# Refining a minibinder against a winged helix-turn-helix regulator

The starting design is a 64-residue minibinder with three helices: MTIEEKLLERLKKYRKSEGNPADFAQHSDLPAEGLSPEEMAEIMETIFNILESYLEKKIKKKNS

Its target is a winged helix-turn-helix transcriptional regulator: MTSANLDATFSALADPTRRAILARLADGEASVMELAEPFAMSQPAISRHLKVLERAGLISRGRDAQRRPCRVEIEPLVEATDWLEGYRNTLESSFQRLDALLEEMKAKEKRARHTRPRR

Modelled complex:
């Protein structure tokens, strides 16, 4: 897992327009022309955003060289979630006391269960 | 269980435990400099939405 790939992914997605473009491409591939109209942007403006996404590895070009459709690349996104999972595991070591509290609560429930009928 | 179903289960578990976006700002440096906690939360939400949609579609195609 490399921080350079994560930096590129998060930097590319810092822009709300690029996030929307990527989400649209996840729904199905599209060309610059197909993206420009719904985003109310010129083709050069859309192309600039796509270049940032492509350099980060978040999109790739389809096989149709004439239309030059873009589609989302899933692997960098999976790598980002793997990093976040590892980050959360570090934070959860700070919360290991919660597990101990849960066991105490279970023990407390055991001692009080004669006042709570159960089937 | 397929690989896609296992990945989707992990993503849903992770999102369930995600918590407030401000939690990331409280705990350490983020992976890219210059990002606010709000921007990080929006980026993460975008990533999770895309991955969940992708995996759900892939599972549907396999099952149908």
């Amino acid at each position: 897992m490399t921080s350079a790939n994560l930096d590129a992914t998060f930097s590319a997605l810092a822009d709300p327009t690029r996030r929307a473009i990527l989400a649209r491409l996840a729904d199905g591939e599209a060309s610059v022309m197909e993206l420009a109209e719904p985003f109310a942007m010129s083709q050069p403006a859309i192309s600039r955003h796509l270049k940032v996404l492509e350099r980060a590895g978040l999109i790739s070009r389809g096989r149709d060289a004439q239309r030059r459709p873009c589609r989302v690349e899933i692997e960098p996104l999976v790598e980002a979630t793997d990093w976040l999972e590892g980050y959360r595991n570090t934070l959860e070591s700070s919360f290991q006391r919660l597990d101990a509290l849960l066991e105490e609560m279970k023990a407390k429930e055991k001692r009080a269960r004669h006042t709570r009928p159960r089937r | 269980m397929t690989i896609e179903e296992k990945l989707l289960e992990r993503l849903k578990k992770y999102r369930k435990s995600e918590g407030n976006p401000a939690d990331f700002a409280q705990h350490s440096d983020l992976p890219a400099e210059g990002l606010s906690p709000e921007e990080m939360a929006e980026i993460m939400e975008t990533i999770f939405n895309i991955l969940e949609s992708y995996l759900e579609k892939k599972i549907k195609k396999k099952n149908s």

Binder helix 3 lays I43, I47, I50 and L51 along a hydrophobic target surface that includes F10, L13, L22 and L77, while binder E42 and K57 form salt bridges with target R19 and D27. Helices 1 and 2 meet the target around L84, E85, Y87 and R88.

The structures and binding effects described here are computed predictions, not measurements. Each round mutates the reference, meaning the best design so far.

## Round 1: E18D+A32G

Predicted binding after E18D+A32G is on par with that of the reference, which stays unchanged. The shorter D18 nearly loses target R88, while the backbone of loop residue G32 gains a hydrogen bond to target D7. These changes may offset each other.

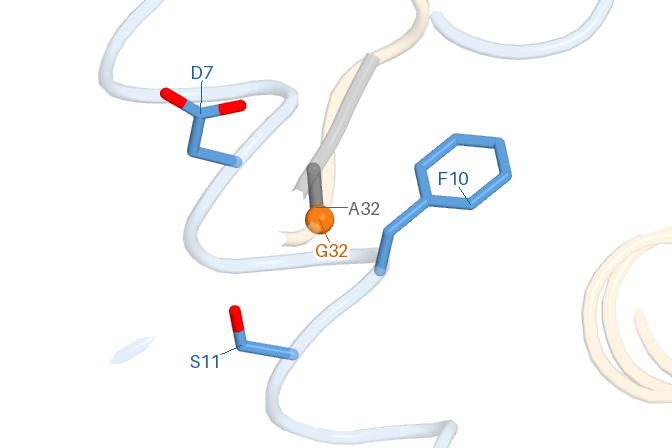
A32G beside target D7, F10 and S11, with the old side chain gray, the new orange and target residues blue. The close-ups each come from a single predicted structure, whose polar contacts are dashed; a bond that most other predictions lack is treated as absent in the text.

## Round 2: G19D+M44I

G19D+M44I enhances predicted affinity and is carried forward. In helix 3, I44 keeps methionine's contact with target L84 and adds target F10. Loop residue 19 now reaches target R88, though its new charge lies near target E92. Better hydrophobic packing may help, but neither mutation is tested alone.

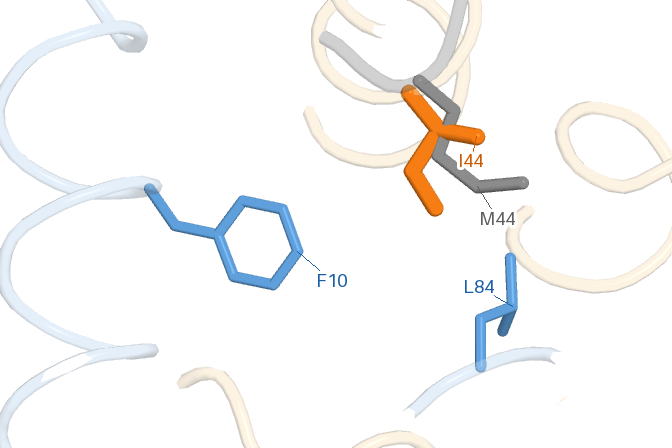
M44I with target F10 and L84.

## Round 3: L30R+I47V

Owing to L30R+I47V, the modelled complex weakens. Loop residue 30 leaves target W83, L84 and Y87 for target S3, the smaller V47 loses target L13, and the binder shifts. Both mutations give up hydrophobic contact, a likely cost.

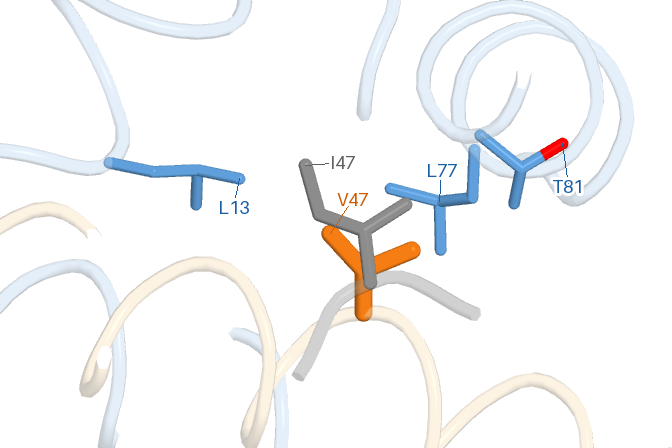
I47V with target L13, L77 and T81.

## Round 4: S28I+T46D

The S28I+T46D variant is predicted to bind more strongly and becomes the reference. Where serine had no lasting contact, I28 rests against target W83 and Y87. In helix 3, D46 keeps threonine's contact with target R19 and adds a salt bridge. Each matches its partner's chemistry, so either could contribute.

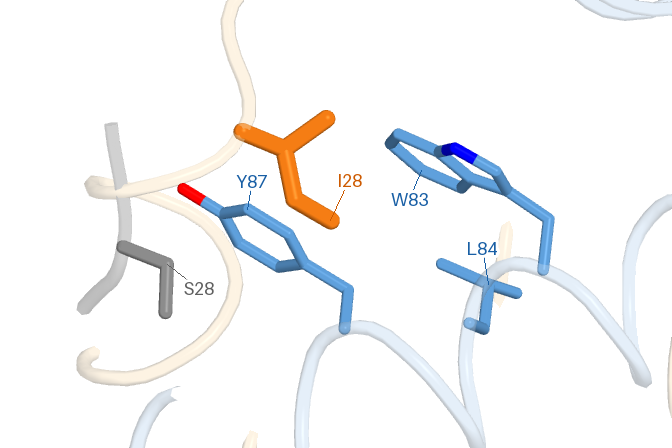
S28I with target W83, L84 and Y87.

## Round 5: R10N+I43M

Under R10N+I43M, the interface is expected to become weaker. The neutral N10 in helix 1 gives up salt bridges to target D82 and E85. M43 loses target A14, and binder I47 and I50 lose target L77, suggesting that helix 3 sits less snugly.

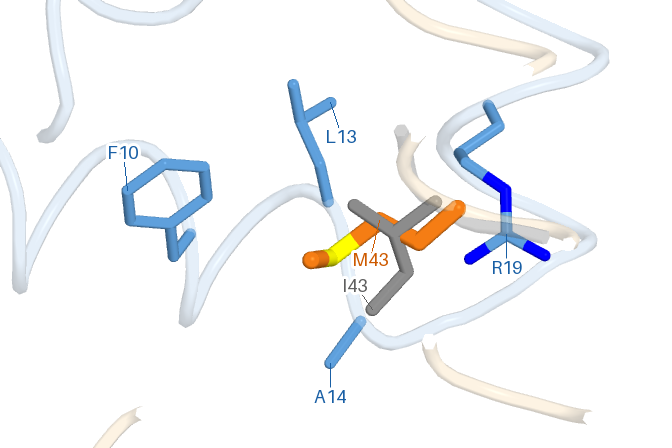
I43M with target F10, L13, A14 and R19.

## Round 6: S17W+Y54I

The S17W+Y54I variant shows weaker computed binding than the reference. The small S17 hydrogen-bonds to target R88, which tryptophan only grazes. I54 keeps tyrosine's target partners A26, V72 and I74, though it may cover them less fully.

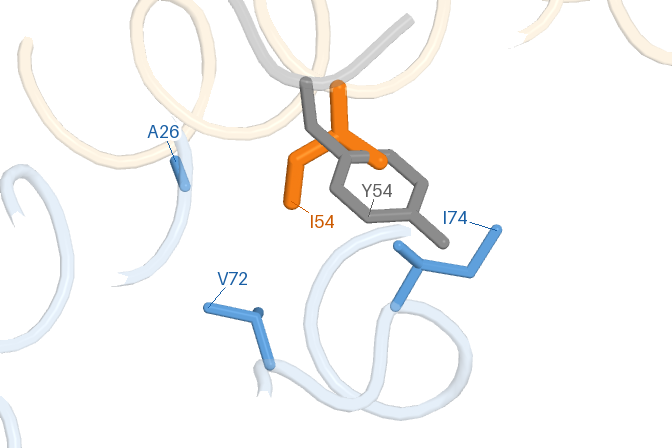
Y54I with target A26, V72 and I74.

## Round 7: E33L+I43A

Predicted binding after E33L+I43A is worse than that of the reference. Loop residue L33 picks up target F10 and S11, but A43 no longer reaches target F10, L13 or A14. The added loop contact apparently cannot make up for a gap under helix 3.

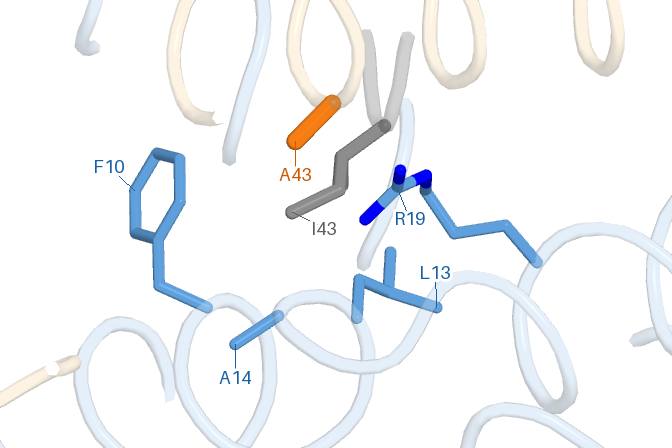
I43A with target F10, L13, A14 and R19.

## Round 8: H27Y+L51K

H27Y+L51K sharply reduces predicted affinity. No reliable bound arrangement emerges, so only the old contacts offer clues. Binder H27 meets target Y87 and L91, and binder L51 nestles among target I74, L77 and V78, where burying lysine's charge would probably be costly.

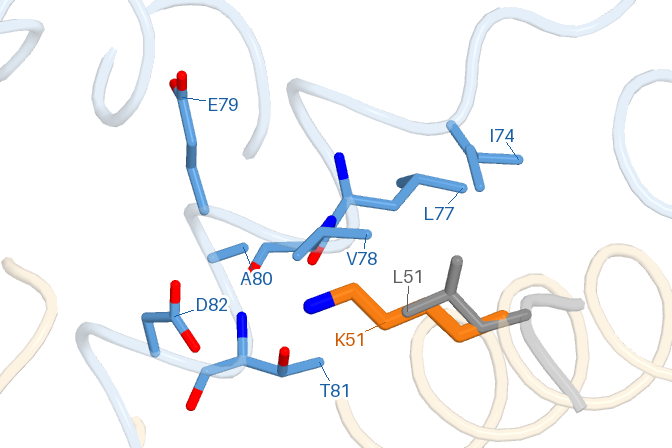
L51K overlaid on the reference pose, near target I74, L77 and V78.

## Round 9: L35F+I43R

With L35F+I43R, the modelled complex weakens greatly, and the binder cannot be placed with confidence. Arginine would bring a positive charge against hydrophobic target F10 and L13, close to the target's positive R19. Phenylalanine might also crowd target A14, which binder L35 touches.

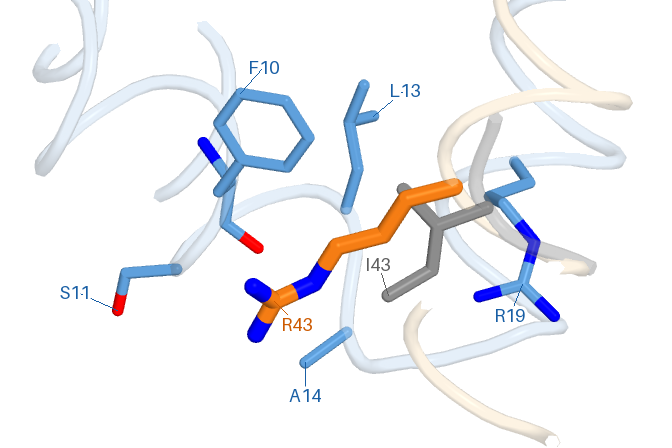
I43R overlaid on the reference pose, near target F10, L13, A14 and R19.

## Round 10: Y14R+I50E

The Y14R+I50E variant is predicted to bind far less strongly, and its placement is uncertain. In the reference, Y14 lies against target L84, E85 and R88, and I50 against target L22, A23 and L77. Glutamate in that nonpolar patch is a plausible cause, though R14 may share the blame.

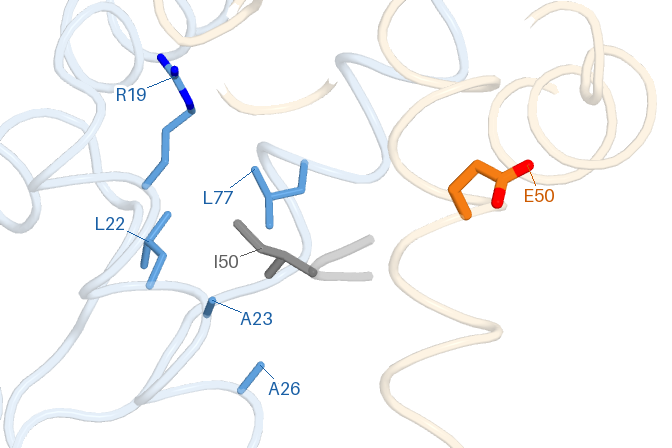
I50E overlaid on the reference pose, near target L22, A23 and L77.

## Round 11: E18K+D46E

Under E18K+D46E, the computed interface becomes weaker. Reversing the charge at binder position 18 removes a salt bridge to target R88. E46 still touches target R19 but no longer pairs with its charge, suggesting that side-chain length matters here.

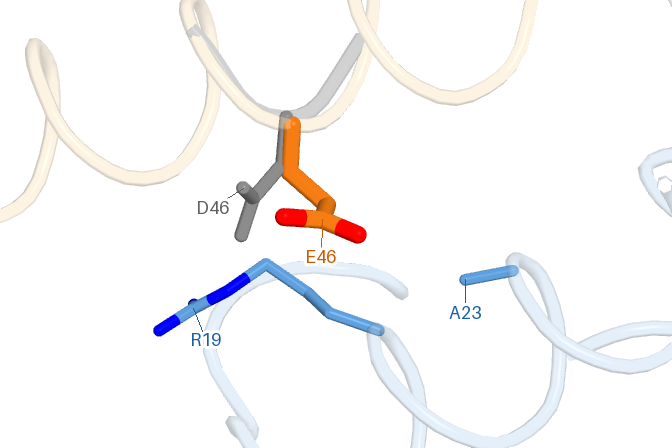
D46E with target R19 and A23.

## Round 12: T2S+R10K+E18I+S53T

The T2S+R10K+E18I+S53T variant is expected to show stronger binding than the reference, and replaces it. T53 gives helix 3 new contact with target A26 and D27, while binder Y14 and S17 gain hydrogen bonds to target D82 and E85. S2 stays clear of the target, and positions 10 and 18 lose their salt bridges. The gains seem to outweigh the losses, but no single mutation can be credited.

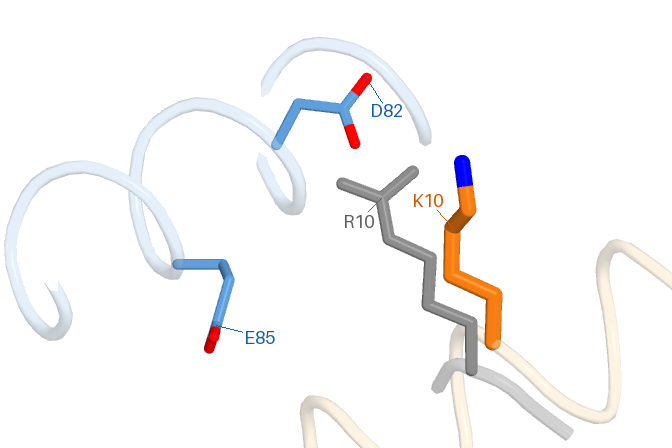
R10K with target D82 and E85.

## Round 13: F24R+K57R

Modelled binding after F24R+K57R is worse than that of the reference. In helix 2, R24 loses phenylalanine's contact with target L84 and puts a like charge beside target R88. R57 trades a salt bridge with target D27 for contact with target G28, and its hydrogen bond moves to the backbone of target A26.

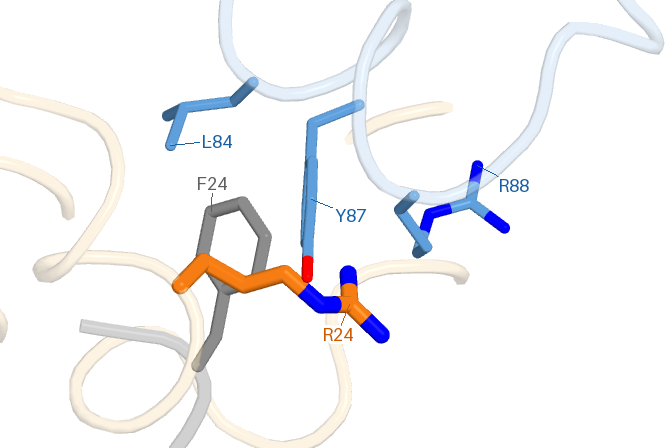
F24R with target L84, Y87 and R88.

## Round 14: D29R+E42M

D29R+E42M reduces predicted affinity. Binder residue 29 only brushes target Y87 in either form, whereas the uncharged M42 cannot keep the salt bridge to target R19. That loss may explain the result, along with hydrogen bonds lost from helix 1.

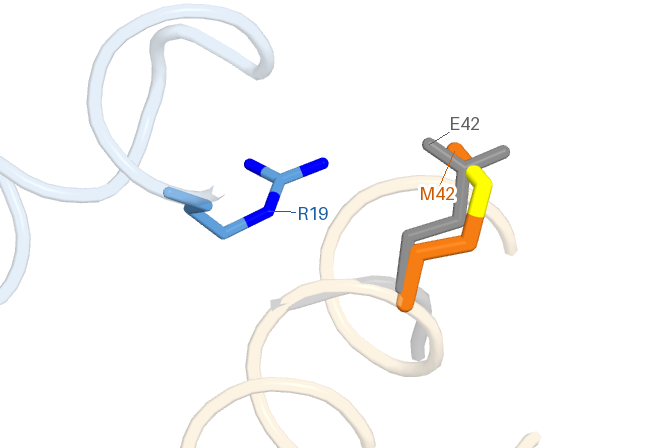
E42M with target R19.

## Round 15: Y14L+D29P

Owing to Y14L+D29P, the modelled complex strengthens, and both mutations are kept. L14 retains target T81 and E85 without tyrosine's hydrogen bond to target D82. P29 settles against target Y87 and may stiffen its loop. Binder K10 also forms a salt bridge with target E85, so the benefit has several possible sources.

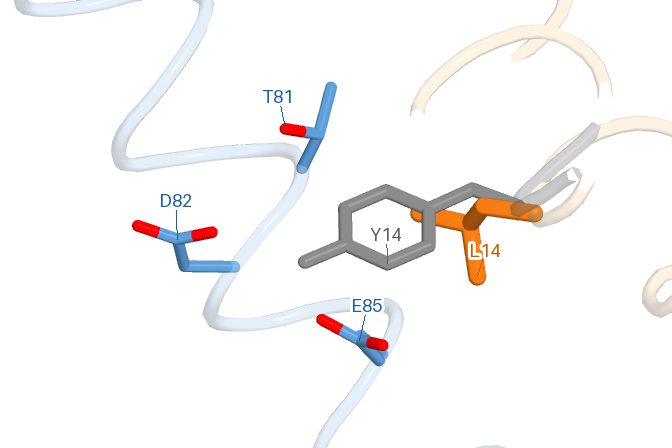
Y14L with target T81, D82 and E85.

## Round 16: I43G+D46E

The I43G+D46E variant is predicted to bind less strongly. Glycine has no side chain to fill the space beside target F10 and L13, and it tends to destabilize helices. As in round 11, E46 misses the salt bridge to target R19.

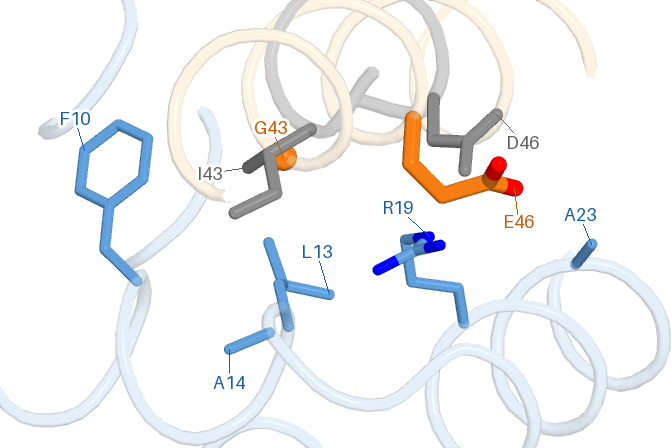
I43G+D46E with target F10, L13, A14, R19 and A23.

## Round 17: S17G+P31I+E33D+I50M

Under S17G+P31I+E33D+I50M, the interface is expected to weaken. G17 holds target R88 only through its backbone, I31 adds target L6 and D7, D33 stays unengaged, and M50 keeps isoleucine's partners. Binder I18, A32 and M40 lose contacts, but nothing singles out a responsible mutation.

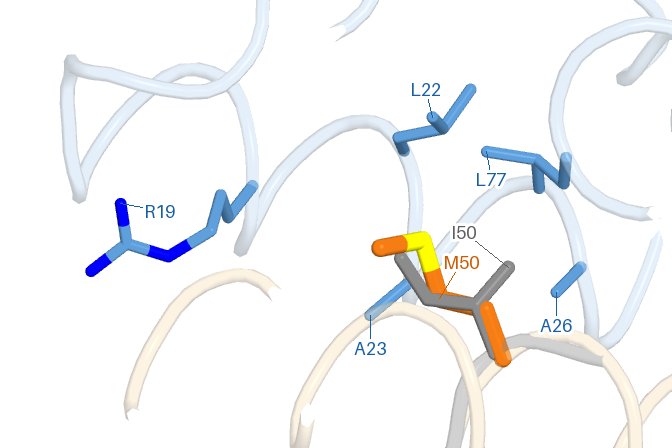
I50M with target L22, A23 and L77.

## Round 18: K57R+K61E

The K57R+K61E variant shows computed binding on par with the reference, and is not adopted. R57 again gives up the salt bridge to target D27 and bonds to the backbone of target A26, while binder position 61 stays off the interface. This tolerance points to F24R as the likelier liability in round 13.

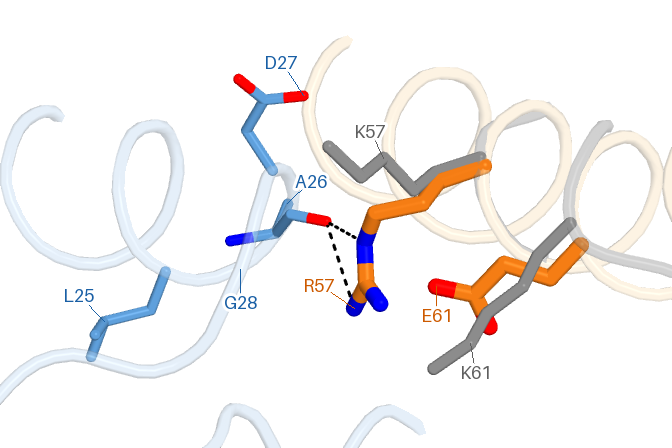
K57R+K61E with target L25, A26, D27 and G28.

## Round 19: H27M+I44W

Predicted binding after H27M+I44W is worse than that of the reference. M27 loses target L91. The bulky W44 reaches beyond target L84 to target F10, A80, T81 and W83, but binder P29 and P31 lose target Y87 and W83, respectively. Tryptophan may gain its contacts at the loop's expense.

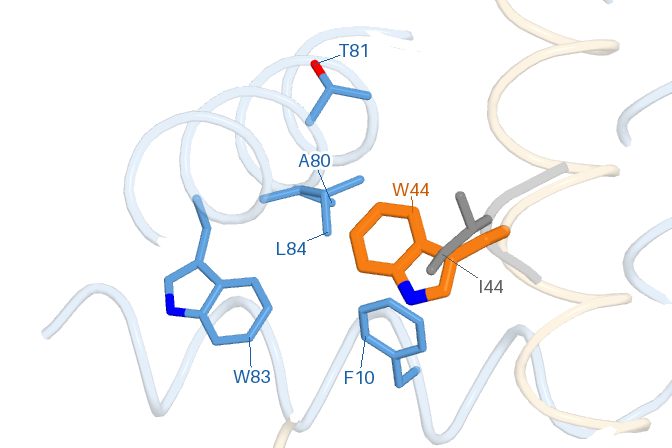
I44W with target F10, A80, T81, W83 and L84.

## The resulting design

The best design is the one from round 15, carrying T2S+R10K+Y14L+E18I+G19D+S28I+D29P+M44I+T46D+S53T. It is predicted to bind far better than the starting design, with a confidently modelled interface.

Final sequence: MSIEEKLLEKLKKLRKSIDNPADFAQHIPLPAEGLSPEEMAEIIEDIFNILETYLEKKIKKKNS

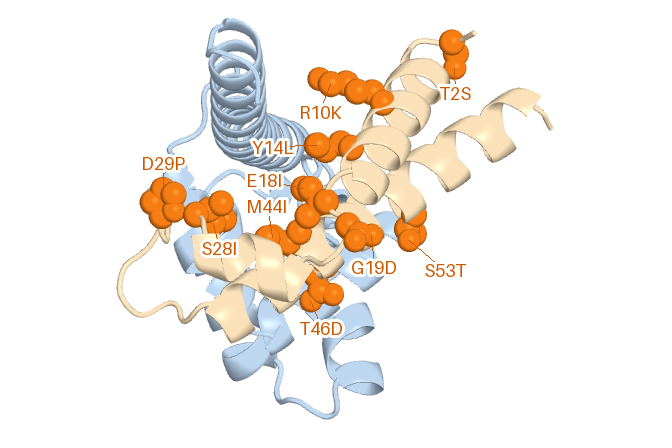
The final complex, with the target pale blue, the binder pale orange and side chains that differ from the start as orange spheres.

## What this target wants from a binder

The predictions favor a hydrophobic face on helix 3, with I43, I44, I47, I50 and L51 covering target F10, L13, L22, L77 and L84. At its edge, they favor acidic E42 and the short D46 pairing with target R19. Further along, T53 and Y54 cover target A26, and position 57 appears to accept lysine or arginine.

Around target W83, L84 and Y87, the favored binder residues are nonpolar: F24, I28, P29 and P31. Helix 1 adds L14 against target T81, K10 beside target D82 and E85, and a small hydrogen-bonding S17 at target R88.

Above all, the predictions argue against charges at binder positions 43, 50 and 51, which accompany the largest losses. They also disfavor shrinking I43 or I47, lengthening D46, removing the charge of E42, tryptophan at 44, and arginine at 24 or 30. Because every round combines mutations, these preferences for single positions remain inferences.